We begin with a helical minibinder of 74 residues and its target, an SCP2 domain-containing protein from Actinomycetota.

The target sequence, which may be one domain of the protein: MAAQNDVNPQQVTPEEFARLVKGSSDEDIAATVHQAGTADVLDRIFEGMEERFRPEKASDVDSDIVFEINDEGDTHSYLVAIHDGACKAERGAAEDPKVKLTADLVPFVKLVTGEAQGPALFMSGKLKVSGDLMFSTRIMTFFDQPKA

The starting design: MSAAEIFLKFVRRGSLSDEEMAQFVKATKNPGLTRMYEEKKKEGEDSLRRAFYNILRLFREAFPSVDEVRKLIQ

Predicted starting complex, target first:
Amino acid sequence: MAAQNDVNPQQVTPEEFARLVKGSSDEDIAATVHQAGTADVLDRIFEGMEERFRPEKASDVDSDIVFEINDEGDTHSYLVAIHDGACKAERGAAEDPKVKLTADLVPFVKLVTGEAQGPALFMSGKLKVSGDLMFSTRIMTFFDQPKA
Amino acid sequence: MSAAEIFLKFVRRGSLSDEEMAQFVKATKNPGLTRMYEEKKKEGEDSLRRAFYNILRLFREAFPSVDEVRKLIQ
Repeated sequence: MAAQNDVNPQQVTPEEFARLVKGSSDEDIAATVHQAGTADVLDRIFEGMEERFRPEKASDVDSDIVFEINDEGDTHSYLVAIHDGACKAERGAAEDPKVKLTADLVPFVKLVTGEAQGPALFMSGKLKVSGDLMFSTRIMTFFDQPKA
Repeated sequence: MSAAEIFLKFVRRGSLSDEEMAQFVKATKNPGLTRMYEEKKKEGEDSLRRAFYNILRLFREAFPSVDEVRKLIQ
């Protein structure tokens, strides 16, 4: 066992990521995520979302939510399934989700770190909603926000 | 007129005209809002206005203040 293990520079806490986003330009955010690997960063974001889920905020919810994140011509699809007071967030889609949310990478990162408000992204065309619009206004309230 | 400018009118006045509501829907080009608008319009003017204003009030609640809403149109 002679090989020295490299520390993965992309292994950051949710709080560190939120601070990075708050202090950075859109271009710097995109560059950082691309260097770390967009799919890997998104996996970590959705894993964190699952961990921050507050069942008491979604006690009336039994629904599938799809997030489509566009980056560099690729679409990354994540399924957030909330059923029986539990949340599972992973790569995937649902055939008939309650809501589908679509955004480019940087707007999405800003949404989940609290640096941008959903309605602001909606009105500027950076967040598209298909399905139940009223339900979509509640989605971010189901999860604790990482503190910057 | 952008969706954000129409939204600010709502925040300041507490109301929108029928034309302003239609303009907001057109400016956002958002399928969820367009569907809600068309469905509620079939139910009647009171139903449409009630649902539309509920959405806009929820949008307003996401901002700490009117000054933060004004920043959308910078």

The binder sits over a largely hydrophobic patch. Its A3, F7 and F24 gather around target M123, while its T28 and L33 lean against target F122. Binder helix 4 lays I55, L58, F59 and A62 across a surface running from target L133 and M134 to P119. Alongside, binder N30 and G32 hydrogen-bond to the target's backbone around the strand that carries V129.

The structures we look at are predictions, and every effect on binding reflects how a computer model rates the interface, with nothing measured in the laboratory. Each variant mutates the best binder so far, which we call the reference.

## L58Q

Binder L58, on helix 4, rests against target M134 and T137, and we replace it with glutamine. The mutation is predicted to be advantageous, and this variant becomes the reference. Q58 touches the same residues, so the contacts alone don't explain the gain. Perhaps the site is partly exposed and suits a polar tip.

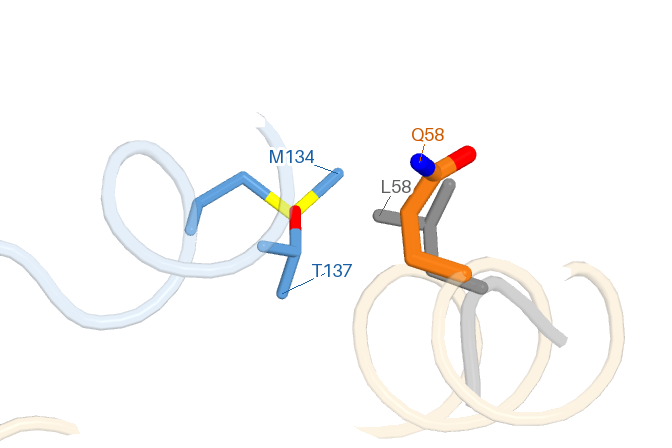
L58Q beside target M134 and T137, with the old side chain in gray, the new one in orange and target residues in blue. The close-ups each come from a single predicted structure, whose polar contacts are dashed; the description keeps to bonds found in a majority of the models.

## F59L

Next door, binder F59 spans target P119, F122, M123 and T137. With leucine here, predicted affinity is far lower, so we keep F59. L59 still reaches P119 and M123 but loses F122 and T137. A shorter, branched side chain may fit this space poorly.

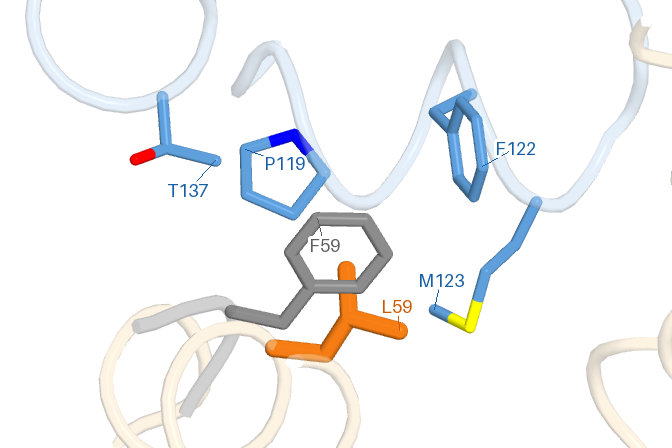
F59L with target P119, F122, M123 and T137.

## A4Y

On helix 1, binder A4 only grazes target M123. Changing it to tyrosine is predicted to be tolerated, with no clear gain, and the reference stands. Y4 contacts target A120 and M123 and hydrogen-bonds to the A120 backbone. Elsewhere, binder N30 picks up target K128, while binder L72 loses A120. The gains and losses may simply offset each other.

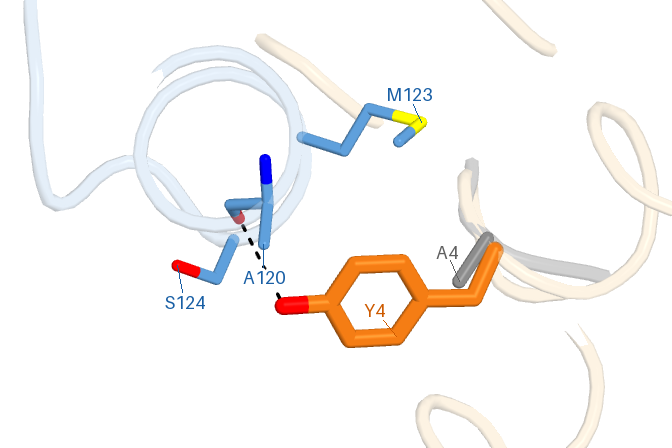
A4Y near target A120, M123 and S124.

## I55Y

Binder I55 lies against target L133 and M134, and this variant puts a tyrosine in its place on helix 4. It scores below the reference and is set aside. Y55 keeps those neighbors and also reaches target F122 and T137. Touching more need not mean fitting better: the ring may crowd the patch, or its hydroxyl may sit poorly among hydrophobic groups.

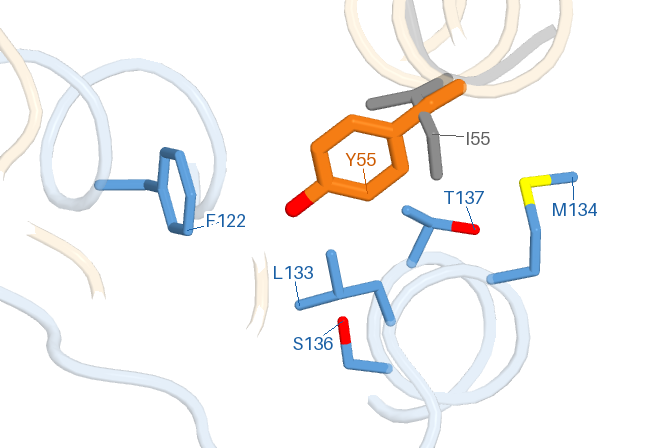
I55Y among target F122, L133, M134, S136 and T137.

## Q58D

We return to binder Q58, in contact with target M134 and T137, and try aspartate. The calculation disfavors it, so glutamine stays. D58 forms a hydrogen bond to T137 but no longer reaches M134. Plausibly, that bond does not repay the cost of holding a short, charged side chain near a nonpolar surface.

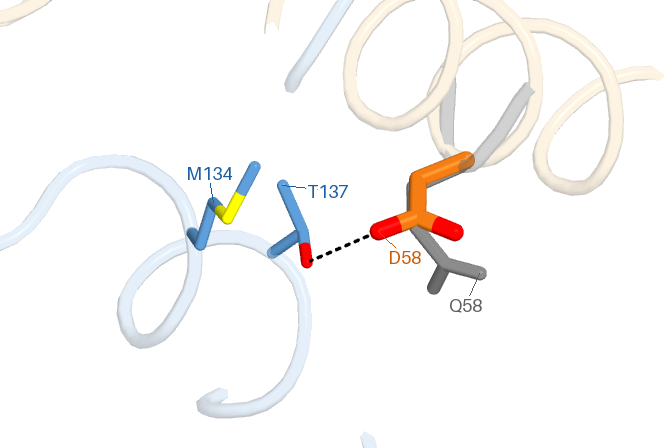
Q58D beside target M134 and T137.

## I55V

Now binder I55, the neighbor of target L133 and M134, is trimmed to valine. Predicted affinity is about the same, and we retain isoleucine. V55 meets the same target residues, suggesting that a compact, branched hydrophobic side chain is enough here.

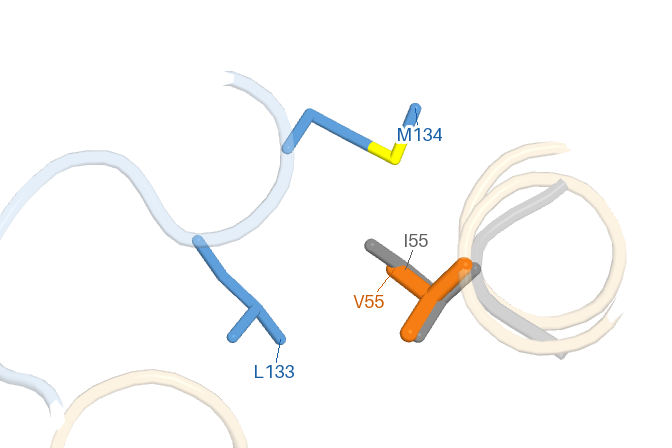
I55V against target L133 and M134.

## L33Q

From helix 3, binder L33 nestles against target F122 and L133. Mutation to glutamine is predicted to be severely damaging, and we leave it behind. Q33 holds on to L133 but loses F122. The very exchange that is favored at binder position 58 probably puts a polar amide into much more hydrophobic surroundings here.

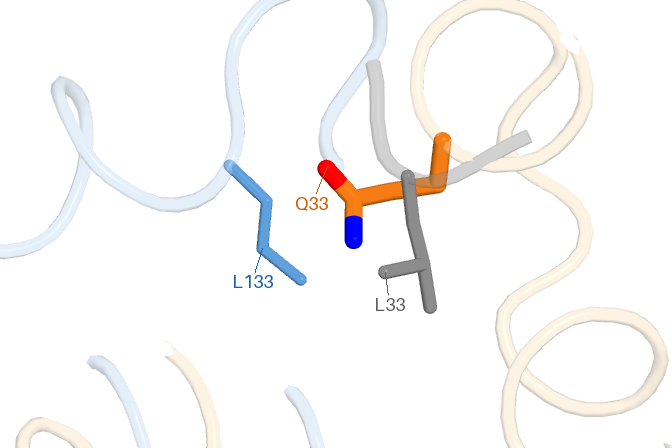
L33Q near target L133, with the old binder laid onto the new pose.

## R35H

Further along helix 3, binder R35 just brushes target G131. A histidine in its place scores about level with the reference, which remains unchanged. H35 makes no lasting contact with the target, so the arginine's reach and charge seem to contribute little.

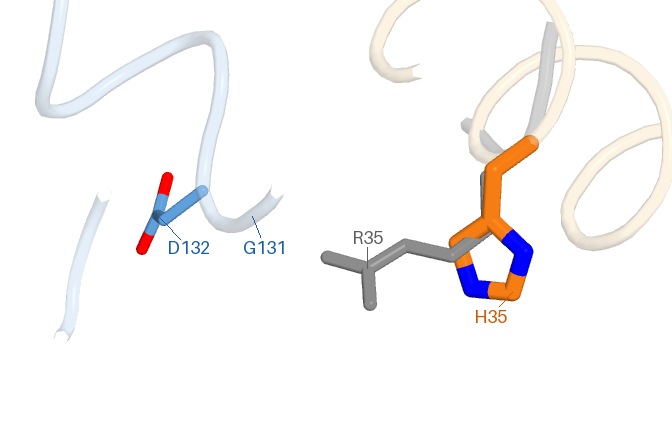
R35H with target G131 and D132.

## N30Q

Binder N30 sits in a loop, touching target F122 and V129 and hydrogen-bonding to the backbone of target L127 and V129. Glutamine keeps the amide and adds a methylene. This is predicted to boost binding, and the reference becomes L58Q/N30Q.

Q30 preserves those hydrogen bonds and adds another to the F122 backbone. It still rests against F122, although its packing with V129 goes, as does the contact between binder F59 and target M123. The longer side chain likely places the amide better among the target's backbone groups.

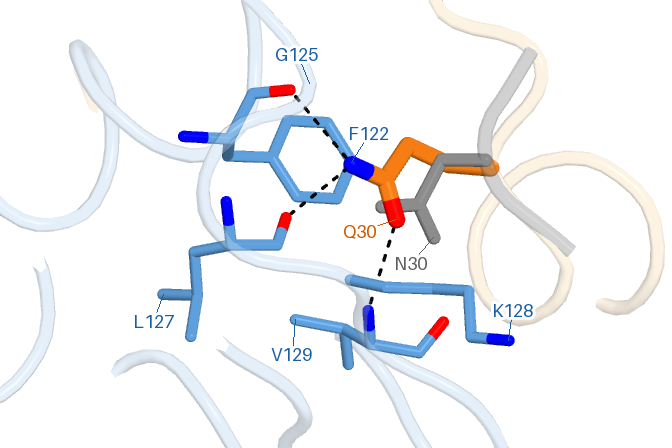
N30Q with target F122, G125, L127, K128 and V129.

## Q30M

We now exchange binder Q30, with its hydrogen bonds to the backbone of target F122, L127 and V129, for methionine. The variant scores far below the reference and is dropped. The calculation cannot place this binder reliably, so we have no new contacts to interpret. Methionine is similar in size to glutamine, which points to the missing amide as the likely cause.

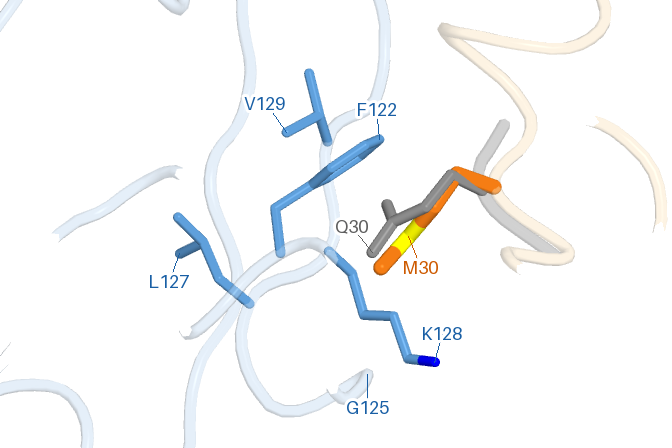
Q30M shown with target F122, G125, L127, K128 and V129.

## A4E

Back on helix 1, binder A4, at the fringe of target M123, becomes glutamate. The change is predicted to be neutral and is not carried forward. E4 settles against M123, and binder F59 regains its own contact there. As with tyrosine, extra contact from this apparently peripheral position brings no clear benefit.

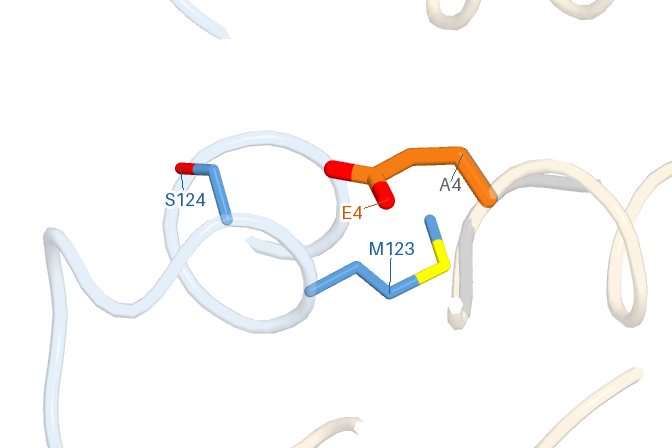
A4E beside target M123 and S124.

## E61D

Binder E61 is on helix 4 but has no persistent contact with the target. Shortening it to aspartate leaves predicted affinity essentially unchanged, and the reference stands. D61 also stays clear of the target, as we might expect when a side chain outside the interface gets shorter.

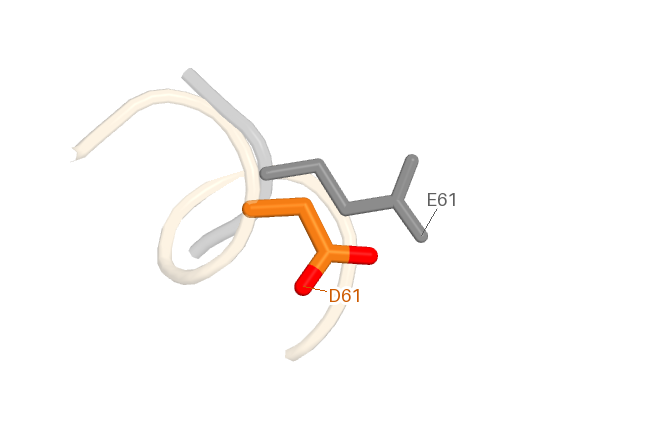
E61D, with no target residue close enough to be drawn.

## Q58K

In the current reference, binder Q58 leans on target T137. Lysine here is predicted to be tolerated without being an improvement, so we keep glutamine. K58 touches target M134 as well as T137, and binder F59 again meets target M123. Lysine and glutamine both carry a polar tip on a flexible stem, which may be what this site prefers.

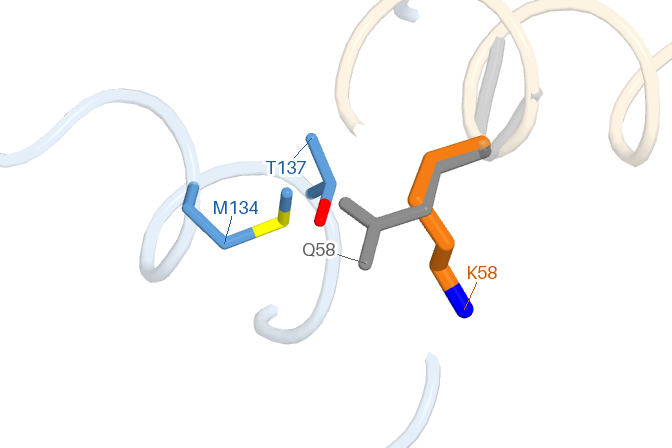
Q58K next to target M134 and T137.

## Q30W

This variant puts tryptophan in place of binder Q30, whose amide bonds to the backbone of target F122, L127 and V129. It is strongly disfavored by the calculation, and Q30 stays. No trustworthy bound arrangement emerges. Presumably the bulky indole cannot reproduce the amide's hydrogen bonding, and it may also be hard to accommodate.

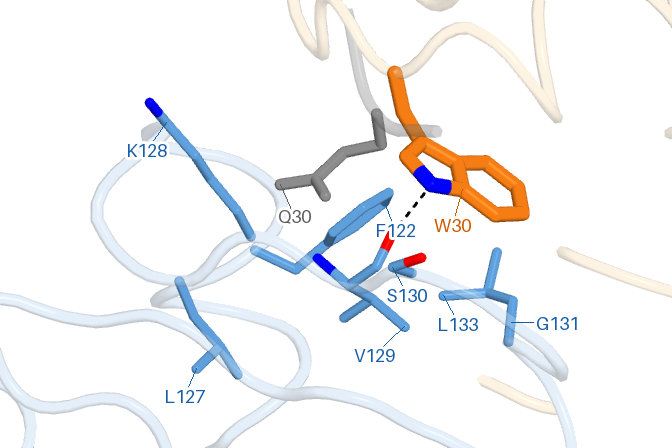
Q30W with target F122, L127 through G131, and L133.

## F63M

In the loop after helix 4, binder F63 covers target Q117, P119 and A120. A methionine here scores on a par with the reference and is not adopted. M63 covers the same residues, while binder F59 and L72 gain target M123 and F59 loses target T137. Hydrophobic coverage seems sufficient at this position, with or without a ring.

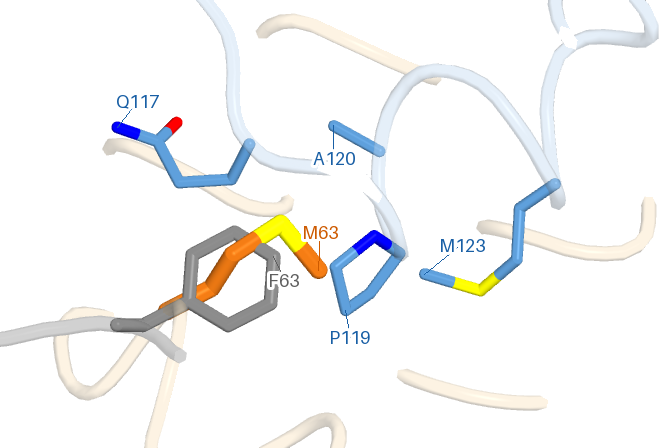
F63M with target Q117, P119, A120 and M123.

## F7V

Binder F7 reaches from helix 1 to target M123, and we reduce it to valine. This is predicted to diminish binding sharply, so phenylalanine remains. V7 still touches M123, and binder F63 now does too. However, binder A3 loses target M123, binder T28 loses target F122, and binder F59 loses target T137. These scattered losses suggest that the large ring helps seat the whole binding face.

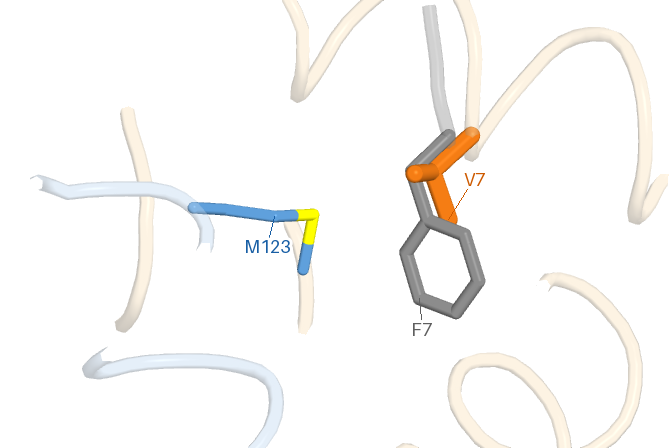
F7V beside target M123.

## Q30F

Binder Q30 lies against target F122 while bonding to the nearby backbone, and here it becomes phenylalanine. Predicted affinity is much lower, and the variant is discarded. F30 finds nonpolar contacts with target F122, V129 and L133, and binder F59 gains target M123 and L133.

The amide's hydrogen bonds are gone, though, along with the backbone bond from binder G32 to target V129. Binder P31 and L33 also lose target K128 and F122, respectively. Added hydrophobic contact apparently cannot replace this polar anchor.

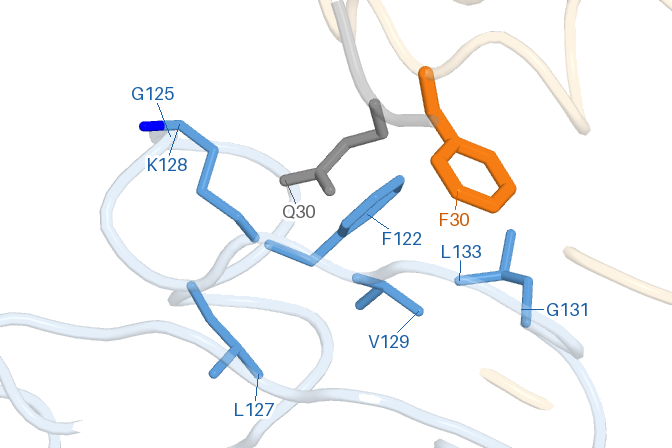
Q30F among target residues including F122, L127, V129 and L133.

## F59M

In the reference, binder F59 contacts target P119, F122 and T137. Substituting methionine is predicted to be tolerated, with no clear advantage, and we stay with F59. M59 touches target P119 and M123, just as the strongly disfavored leucine does, so these contacts don't explain the difference. Methionine's flexibility may allow a better fit, but this variant also has Q30, which the leucine variant lacks.

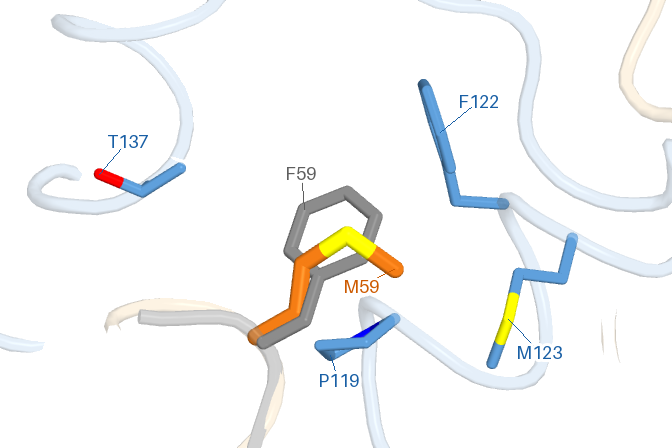
F59M with target P119, F122, M123 and T137.

## F7R

Here binder F7, the aromatic neighbor of target M123, becomes arginine. The mutation is predicted to be highly damaging and is not kept. R7 has no stable target contact. Binder F59 gains target M123 but loses T137, while binder A3 and L33 part from target M123 and F122, respectively. Taken with valine, this suggests that the position needs both bulk and hydrophobicity.

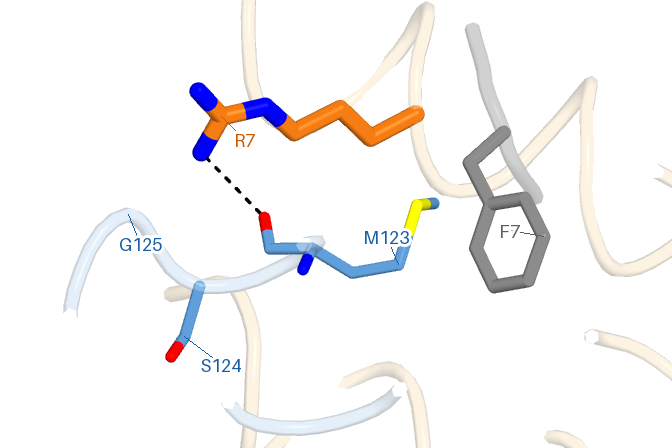
F7R near target M123, S124 and G125, with the old binder laid onto the new pose.

## The resulting design

The best design overall is L58Q/N30Q. It scores above the starting design, and its interface is predicted with confidence.

Its sequence: MSAAEIFLKFVRRGSLSDEEMAQFVKATKQPGLTRMYEEKKKEGEDSLRRAFYNILRQFREAFPSVDEVRKLIQ

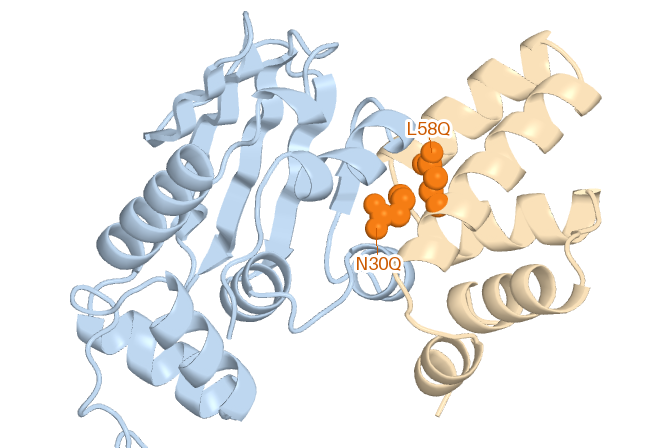
The whole final complex, with the target in pale blue, the binder in pale orange and the L58Q/N30Q side chains as orange spheres.

So what does this target want from a binder? The predictions favor a polar anchor beside a well-fitted hydrophobic patch. The anchor is an amide at binder position 30, preferably glutamine, which hydrogen-bonds to the backbone of target F122, L127 and V129, supported by the backbone of binder G32. Methionine and the aromatic residues tried at position 30 are all strongly disfavored.

Over target P119, F122, M123 and L133, the calculation prefers a binder with a large hydrophobic ring at 7, leucine at 33, isoleucine or valine at 55, and phenylalanine or methionine at 59 and 63. At binder position 58, near target M134 and T137, it favors a long side chain with a polar end, such as glutamine or lysine. The mutations tried at binder positions 4, 35 and 61 make little predicted difference.

The predictions argue against valine or arginine at 7, glutamine at 33, tyrosine at 55, aspartate at 58 and leucine at 59, and against trading the amide at 30 for more hydrophobic contact.